Minibinder replacements against a polyhydroxyalkanoic acid system protein

The target was the polyhydroxyalkanoic acid system protein from Acidobacteriota bacterium.

Target sequence: MRIAVPHNTTKTKAHQVVDRKAQQLLGQFGDKADDVEHDWRGDTLYFKGKARGMSVGGTLEVTDAAVVIDVKLPLLAKPFESRIRQTVERELESLFKTA

Starting binder: SNMSLAELVEKGIEIAAKHGELAEANRAIAEELKEHTDLEELRETLEVVKEMKEMEEQEEEPNEGVIEFLQELIERLEARIKELEAQQ

Modelled complex:
């Protein structure tokens, strides 16, 4: 599942916005999730997590123009990929909606 | 919002139940299962689905269509796991 969303800002600022959101998610799920990890390598965030027996992993790349997320969905999520895509796209757009 | 992947899946099942799409969702999973070979992932998925079914059965107003969907999925997962174990 691959999604690209314009960030309408600088690459550096988009990187900071993504990193702040990633840290918020880690703080919320740290007590309930196993193997939650994220790691920046340049402008690409590598992430993976496992909660309630469902694993998710992927990358988020910050380019000059956009944030590009690539997620490998687990088996149980596959029938709902279209709805999951819409939710992720809206969440990403919301991150960059206000200056 | 801060919805987990599990919550998104549970929401997807609820919406599919409302729109009469549970049989289609079950067939989509059955097609994906034909290509799955990771026994650990399948066994973990089976445990998740069993937990979802137990939770729905304990609701004040259980959705029978959702329970039936989850039971069919359990059976498909168990069959696929047995098939792969026979190949070891």
């Amino acid at each position: 599942m691959r999604i690209a969303v314009p960030h309408n800002t600088t690459k550096t600022k988009a990187h900071q916005v993504v990193d702040r959101k990633a840290q918020q998610l880690l703080g919320q799920f740290g007590d309930k999730a196993d193997d939650v990890e994220h790691d920046w390598r340049g402008d690409t965030l590598y992430f993976k997590g496992k909660a309630r027996g469902m694993s998710v992993g992927g990358t988020l790349e910050v380019t000059d123009a956009a944030v590009v997320i690539d997620v490998k969905l687990p088996l149980l999520a596959k029938p709902f990929e279209s709805r999951i895509r819409q939710t992720v796209e809206r969440e990403l757009e919301s991150l960059f909606k206000t200056a | 919002s801060n919805m987990s992947l599990a919550e998104l899946v549970e929401k997807g099942i609820e919406i599919a139940a409302k729109h009469g799409e549970l049989a289609e969702a079950n067939r989509a999973i059955a097609e994906e299962l034909k290509e799955h070979t990771d026994l650990e992932e399948l066994r973990e998925t089976l445990e998740v689905v069993k937990e979802m079914k137990e939770m729905e059965e304990q609701e004040e107003e259980p959705n029978e269509g959702v329970i039936e969907f989850l039971q069919e999925l359990i059976e498909r997962l168990e069959a696929r796991i047995k098939e792969l174990e026979a190949q070891q």

All structures and binding effects were computed from modelled interfaces, not measured.

The first variant was H19R/I29F/E32L. Binder His19 had no stable contact, Ile29 lay against target Leu75 and Pro79, and Glu32 touched target Leu75 and paired with Lys78. The binder was predicted to be tighter than the start and became the baseline. Phe29 covered target Leu76 and Pro79, Leu32 spanned Leu75, Lys78 and Pro79, and binder Leu5 and Glu41 gained hydrogen bonds to the backbones of target Gln28 and Leu75, respectively. These gains may have outweighed placing Arg19 near the target's like-charged Arg83.

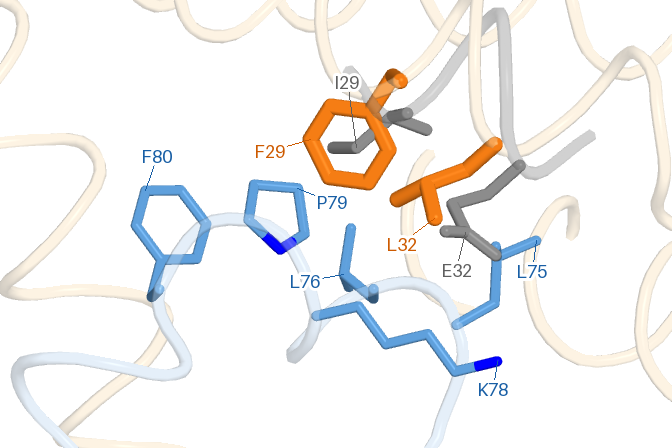
I29F/E32L beside target Leu75, Leu76, Lys78 and Pro79, with old side chains gray, new ones orange and target residues blue. Only one of the repeated predictions is pictured each time, with dashes for its possible hydrogen bonds; the description keeps to bonds found in a majority of the models.

In M3E/M52F/E68D, binder Met3 had grazed target Gln28, Met52 had grazed Leu76, and Glu68 had no partner. The set was predicted to be roughly neutral for binding, and the baseline stayed. Phe52 rested more fully on target Leu76, apparently to little benefit.

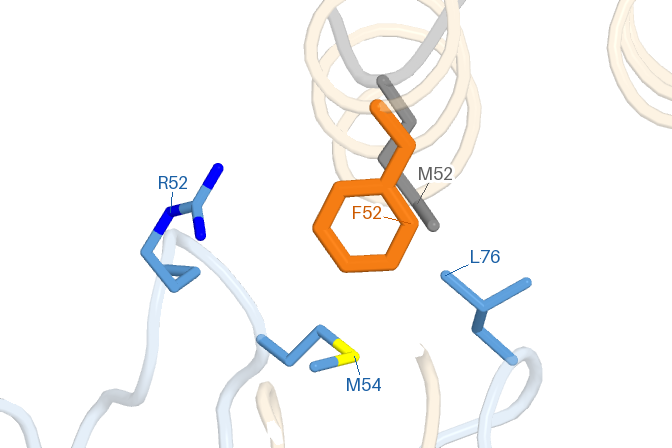
M52F near target Arg52, Met54 and Leu76.

I13P/E41A/L73M changed binder residues that had touched target Phe80, bonded to the Leu75 backbone and brushed Leu76, respectively. With these replacements, the binder was expected to bind far less tightly. Ala41 lost the hydrogen bond and the binder shifted. Pro13 still met target Phe80, but proline may have distorted the first helix.

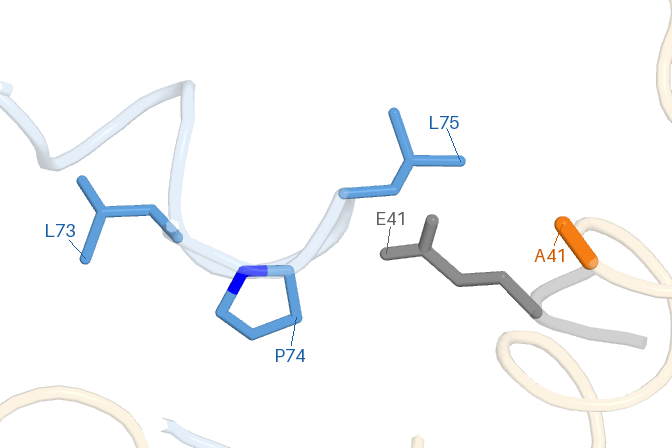
E41A beside target Leu73, Pro74 and Leu75.

In M3E/A28I/L32E, binder Met3 had skimmed target Gln28, Ala28 had touched Pro79, and Leu32 had spanned Leu75, Lys78 and Pro79. The variant's predicted binding outperformed the baseline, which it replaced. Ile28 stayed on target Pro79 and Glu32 kept only Lys78, while binder Phe29 and His36 picked up target Leu75. Binder Glu41 lost its hydrogen bond. The larger Ile28 may have covered the proline ring better, though its effect was not isolated.

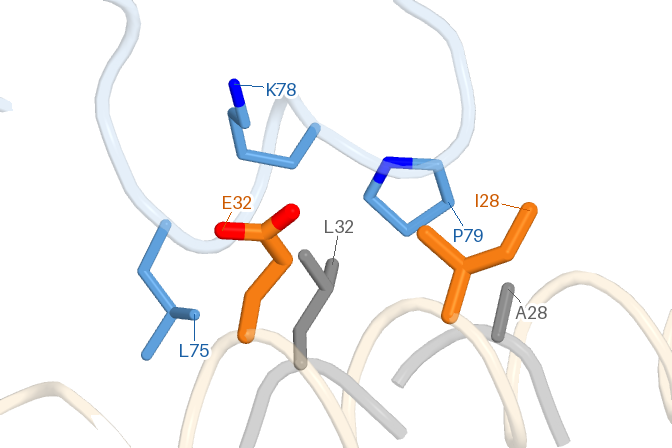
L32E and A28I beside target Leu75, Lys78 and Pro79.

In G12L/E54K/L73V, binder Gly12 and Leu73 had only brushed target Phe80 and Leu76, and Glu54 had no partner. The replacements weakened computed binding. Leu12 reached target Phe80, Arg83 and Ile84, but binder Leu5 and Leu8 left Ile84 and the bond to target Gln28 disappeared. The added bulk probably displaced its neighbors.

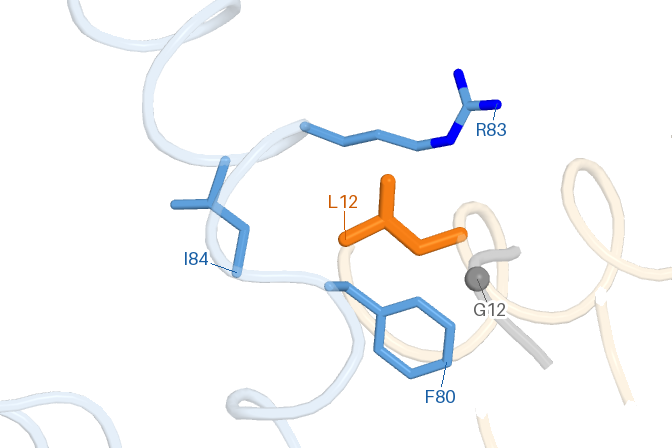
G12L against target Phe80, Arg83 and Ile84.

G12L/A23P/M55A again replaced the glycine near target Phe80, now alongside two binder residues without lasting contacts. The modelled association seemed to deteriorate. Leu12 made the same contacts and the same losses followed, pointing to the shared replacement as the likely cause.

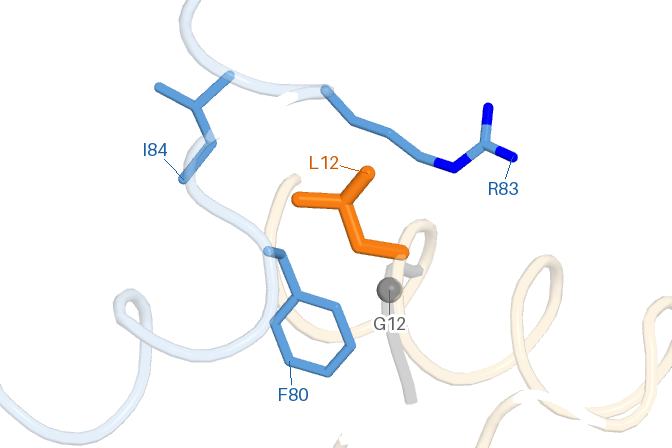
G12L in this variant, with target Phe80, Arg83 and Ile84.

In E10S/E32V/H36S, binder Glu10 had formed a salt bridge with target Arg52, Glu32 had touched Lys78, and His36 had touched Leu75. The binder was predicted to be far looser than the baseline. Val32 and Ser36 both met target Leu75, but Ser10 had no partner and the Gln28 bond was gone. Losing the charge pair plausibly contributed.

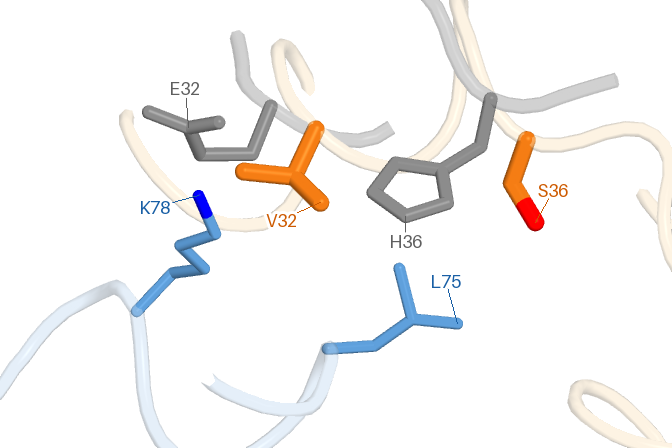
E32V/H36S beside target Leu75 and Lys78.

In V9M/G12M/E44H, binder Val9 had sat against target Leu76, Ala77 and Phe80, Gly12 had grazed Phe80, and Glu44 had paired with Lys50. The set was predicted to be strongly unfavorable. Met9 kept those partners, Met12 met target Phe80 and Ile84, and His44 traded the salt bridge for contact with Gly53. The binder shifted, perhaps because its first helix was crowded.

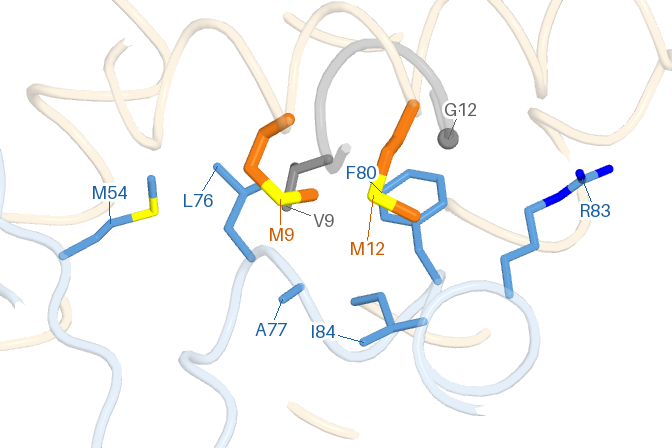
V9M/G12M among target Leu76, Ala77, Phe80 and Ile84.

A6L/F29M/E44S altered binder Ala6 on target Arg52, Phe29 on Leu75 and Leu76, and Glu44 opposite Lys50. With these changes, the binder was expected to bind less tightly. Leu6 added target Met54, and Met29 exchanged Leu76 for Pro79. Salt bridges to target Lys50 and Arg52 both vanished, probably costing more than the new packing returned.

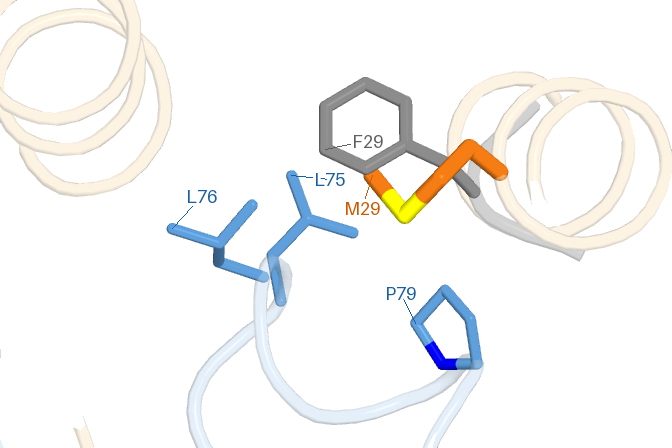
F29M beside target Leu75, Leu76 and Pro79.

In S1A/A16V/L33I, the backbone of binder Ser1 had bonded to target Glu91, while Ala16 and Leu33 had skimmed Phe80 and Leu75. The variant's predicted binding fell far below the baseline. Ala1 kept its bond, and Val16 and Ile33 made fuller contact, but the first helix lost contacts with target Gln28, Ile84 and Thr87. Val16 may have wedged it out of place.

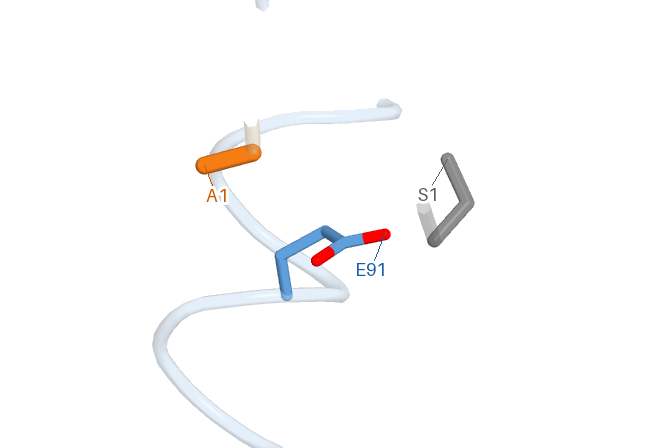
S1A near target Glu91, with the old binder laid onto the new pose.

S1L/L33F/E44Q changed binder residues that had bonded to target Glu91, brushed Leu75 and paired with Lys50, respectively. The replacements greatly weakened predicted binding. The complex could not be modelled reliably, so contacts offered no explanation.

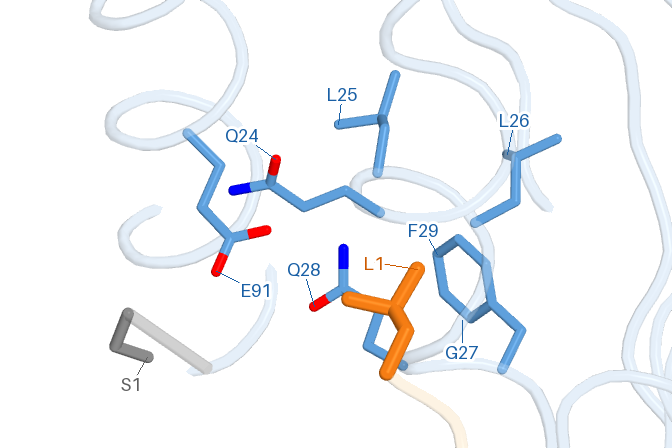
S1L near target Gln28, Phe29 and Glu91, with the variant laid onto the earlier pose.

In A6G/G12Y/E44Y, binder Ala6 had touched target Arg52, Gly12 had bordered Phe80, and Glu44 had paired with Lys50. The modelled association seemed to deteriorate sharply. No dependable placement emerged, leaving crowding by Tyr12 and loss of the acidic side chain as conjectures.

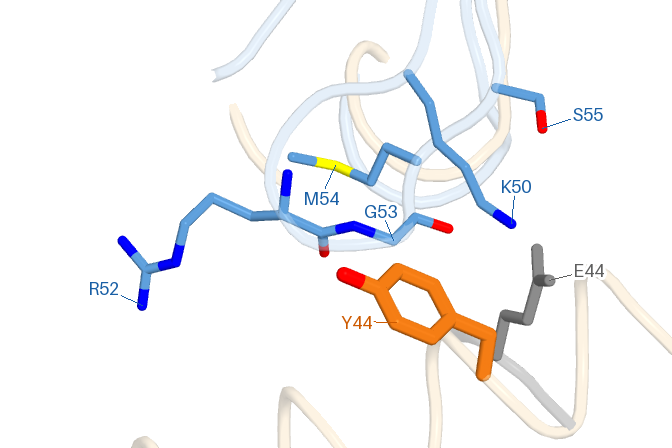
E44Y near target Lys50, Arg52 and Gly53, superimposed on the earlier pose.

In V9L/E10A/E51V, binder Val9 had contacted target Leu76, Ala77 and Phe80, while Glu10 had paired with target Arg52 and Glu51 had grazed it. The binder was computed to be much looser than the baseline. Leu9 added target Met54, but binder positions 6, 10 and 51 all left Arg52, and the bond to target Gln28 broke. The extra nonpolar contact apparently could not compensate.

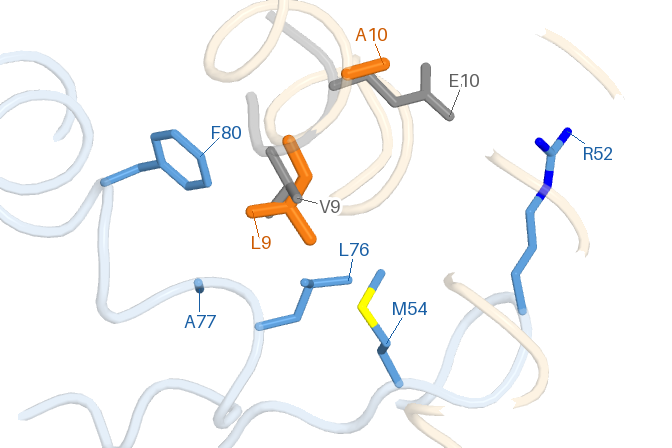
V9L/E10A beside target Arg52, Met54, Leu76 and Phe80.

A6D/E10N/A16I replaced binder Ala6 and Glu10, both on target Arg52, and Ala16 at the edge of Phe80. The set was predicted to be highly unfavorable. Asp6 took over the salt bridge and Ile16 pressed on target Phe80, but binder Ala25 left that ring and the bond to target Gln28 was lost. Either the relocated charge or the bulk at position 16 could have been responsible.

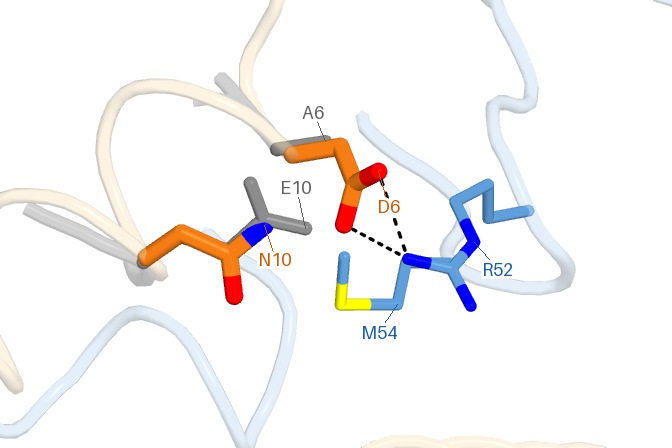
A6D/E10N beside target Arg52 and Met54.

In K11A/E41M/M52L, binder Lys11 had no partner, Glu41 had lightly touched target Pro74 and Leu75, and Met52 had brushed Leu76. With these replacements, the binder was expected to bind much less tightly. Met41 made no stable contact, and binder Leu5 lost target Gln28 and Ile84. The small changes at the replaced positions did not explain so large a drop.

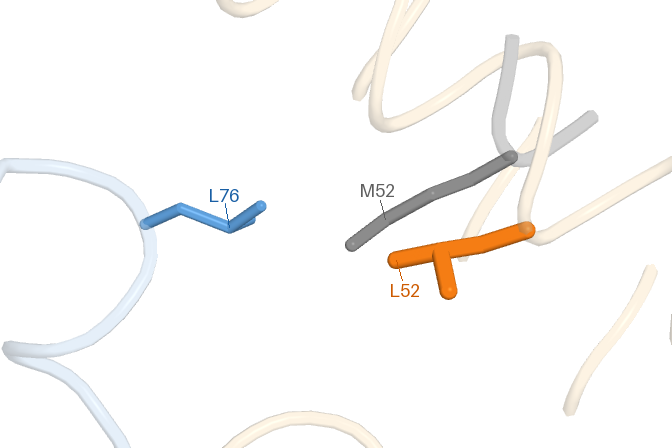
M52L beside target Leu76.

In L5I/V9I/H36L, binder Leu5 had bonded to target Gln28 and touched Pro74 and Ile84, Val9 had met Leu76, Ala77 and Phe80, and His36 had rested on Leu75. The variant's predicted binding surpassed the baseline, and it was carried forward. Ile5 kept the backbone bond and now lay against target Phe29, Ile9 added Met54, and Leu36 stayed on Leu75. Binder Val48 also reached target Met54, and Glu41 regained its hydrogen bond. Together, these modest changes probably fitted the nonpolar surface better.

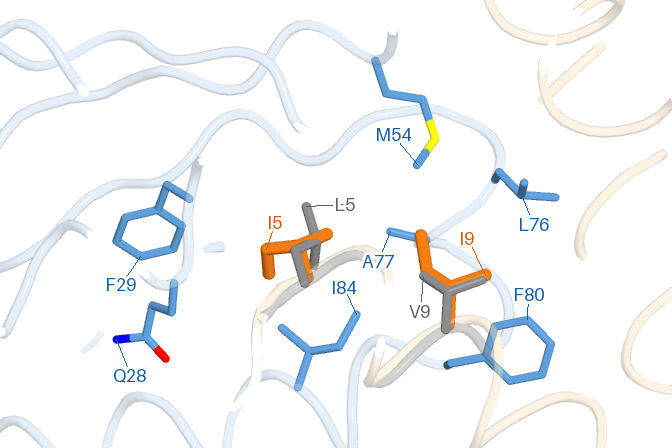
L5I/V9I among target Gln28, Phe29, Met54, Leu76 and Phe80.

In G12A/K34F/V48A, binder Gly12 had skimmed target Phe80, Lys34 had no partner, and Val48 had touched Met54. The replacements markedly weakened computed binding. Ala12 met target Phe80 and Ala48 kept Met54, but the first helix lost contacts with target Gln28, Phe29 and Ile84. Even a methyl group at position 12 may have been too much.

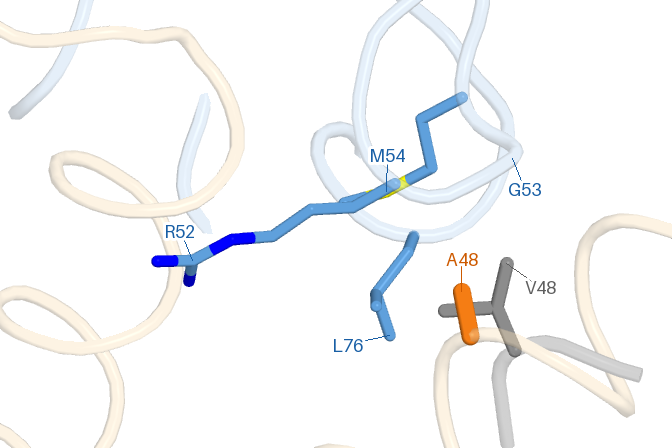
V48A near target Gly53, Met54 and Leu76.

In S1T/I9V/E44N, binder Ser1 had grazed target Glu91, Ile9 had spanned Met54, Leu76, Ala77 and Phe80, and Glu44 had paired with Lys50. The modelled association seemed to worsen greatly. Val9 no longer reached target Met54, Asn44 lay on Gly53 without a salt bridge, and binder Phe29 left target Leu76. Lost packing and lost charge pairing likely both mattered.

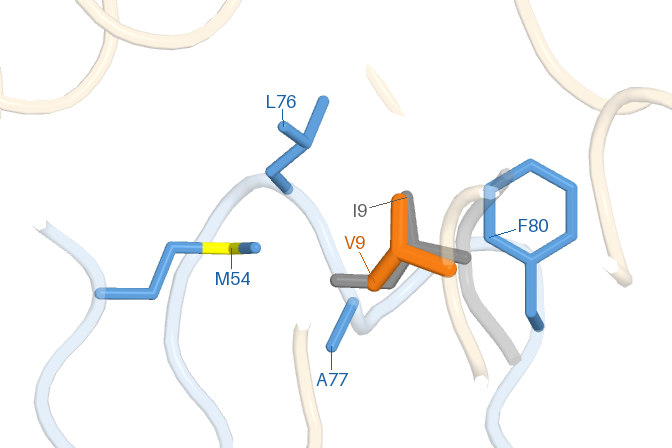
I9V beside target Met54, Leu76, Ala77 and Phe80.

In G12M/E32D/E41R, binder Gly12 had bordered target Phe80, Glu32 had touched Lys78, and Glu41 had engaged Lys72 and the Leu75 backbone. The binder was predicted to be far looser than the baseline. Its placement was uncertain, so crowding by Met12 and repulsion between Arg41 and target Lys72 remained only possibilities.

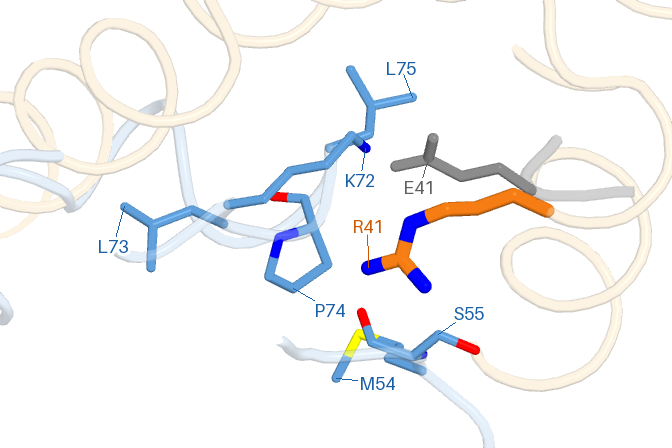
E41R near target Lys72, Pro74 and Leu75, superimposed on the earlier pose.

The best design carried M3E/L5I/V9I/H19R/A28I/I29F/H36L. It was predicted to bind far better than the start, through a confidently modelled interface.

Final binder: SNESIAELIEKGIEIAAKRGELAEANRIFAEELKELTDLEELRETLEVVKEMKEMEEQEEEPNEGVIEFLQELIERLEARIKELEAQQ

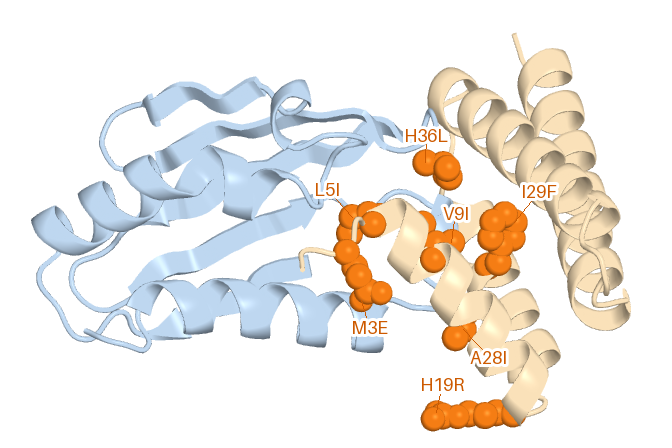
The final complex, with the target pale blue, the binder pale orange and side chains that differ from the start as orange spheres.

The predictions favored nonpolar coverage of target Met54, Leu75, Leu76, Pro79 and Phe80, supplied by binder Ile9, Ile13, Ala25, Ile28, Phe29, Leu36, Val48 and Val49. They also favored a closely seated first helix, with Leu8 on target Ile84 and Thr87, and Ile5 touching target Phe29 and bonding backbone to backbone with Gln28. Around this core they preferred glutamate at binder positions 10, 41 and 44, facing target Arg52, Lys72 and Lys50.

Because replacements came in groups, single-position preferences remained inferences. Still, every variant that replaced one of those glutamates or enlarged binder Gly12 or Ala16 was predicted to bind worse. The predictions favored keeping those charges, avoiding proline within the first helix and leaving room for target Phe80.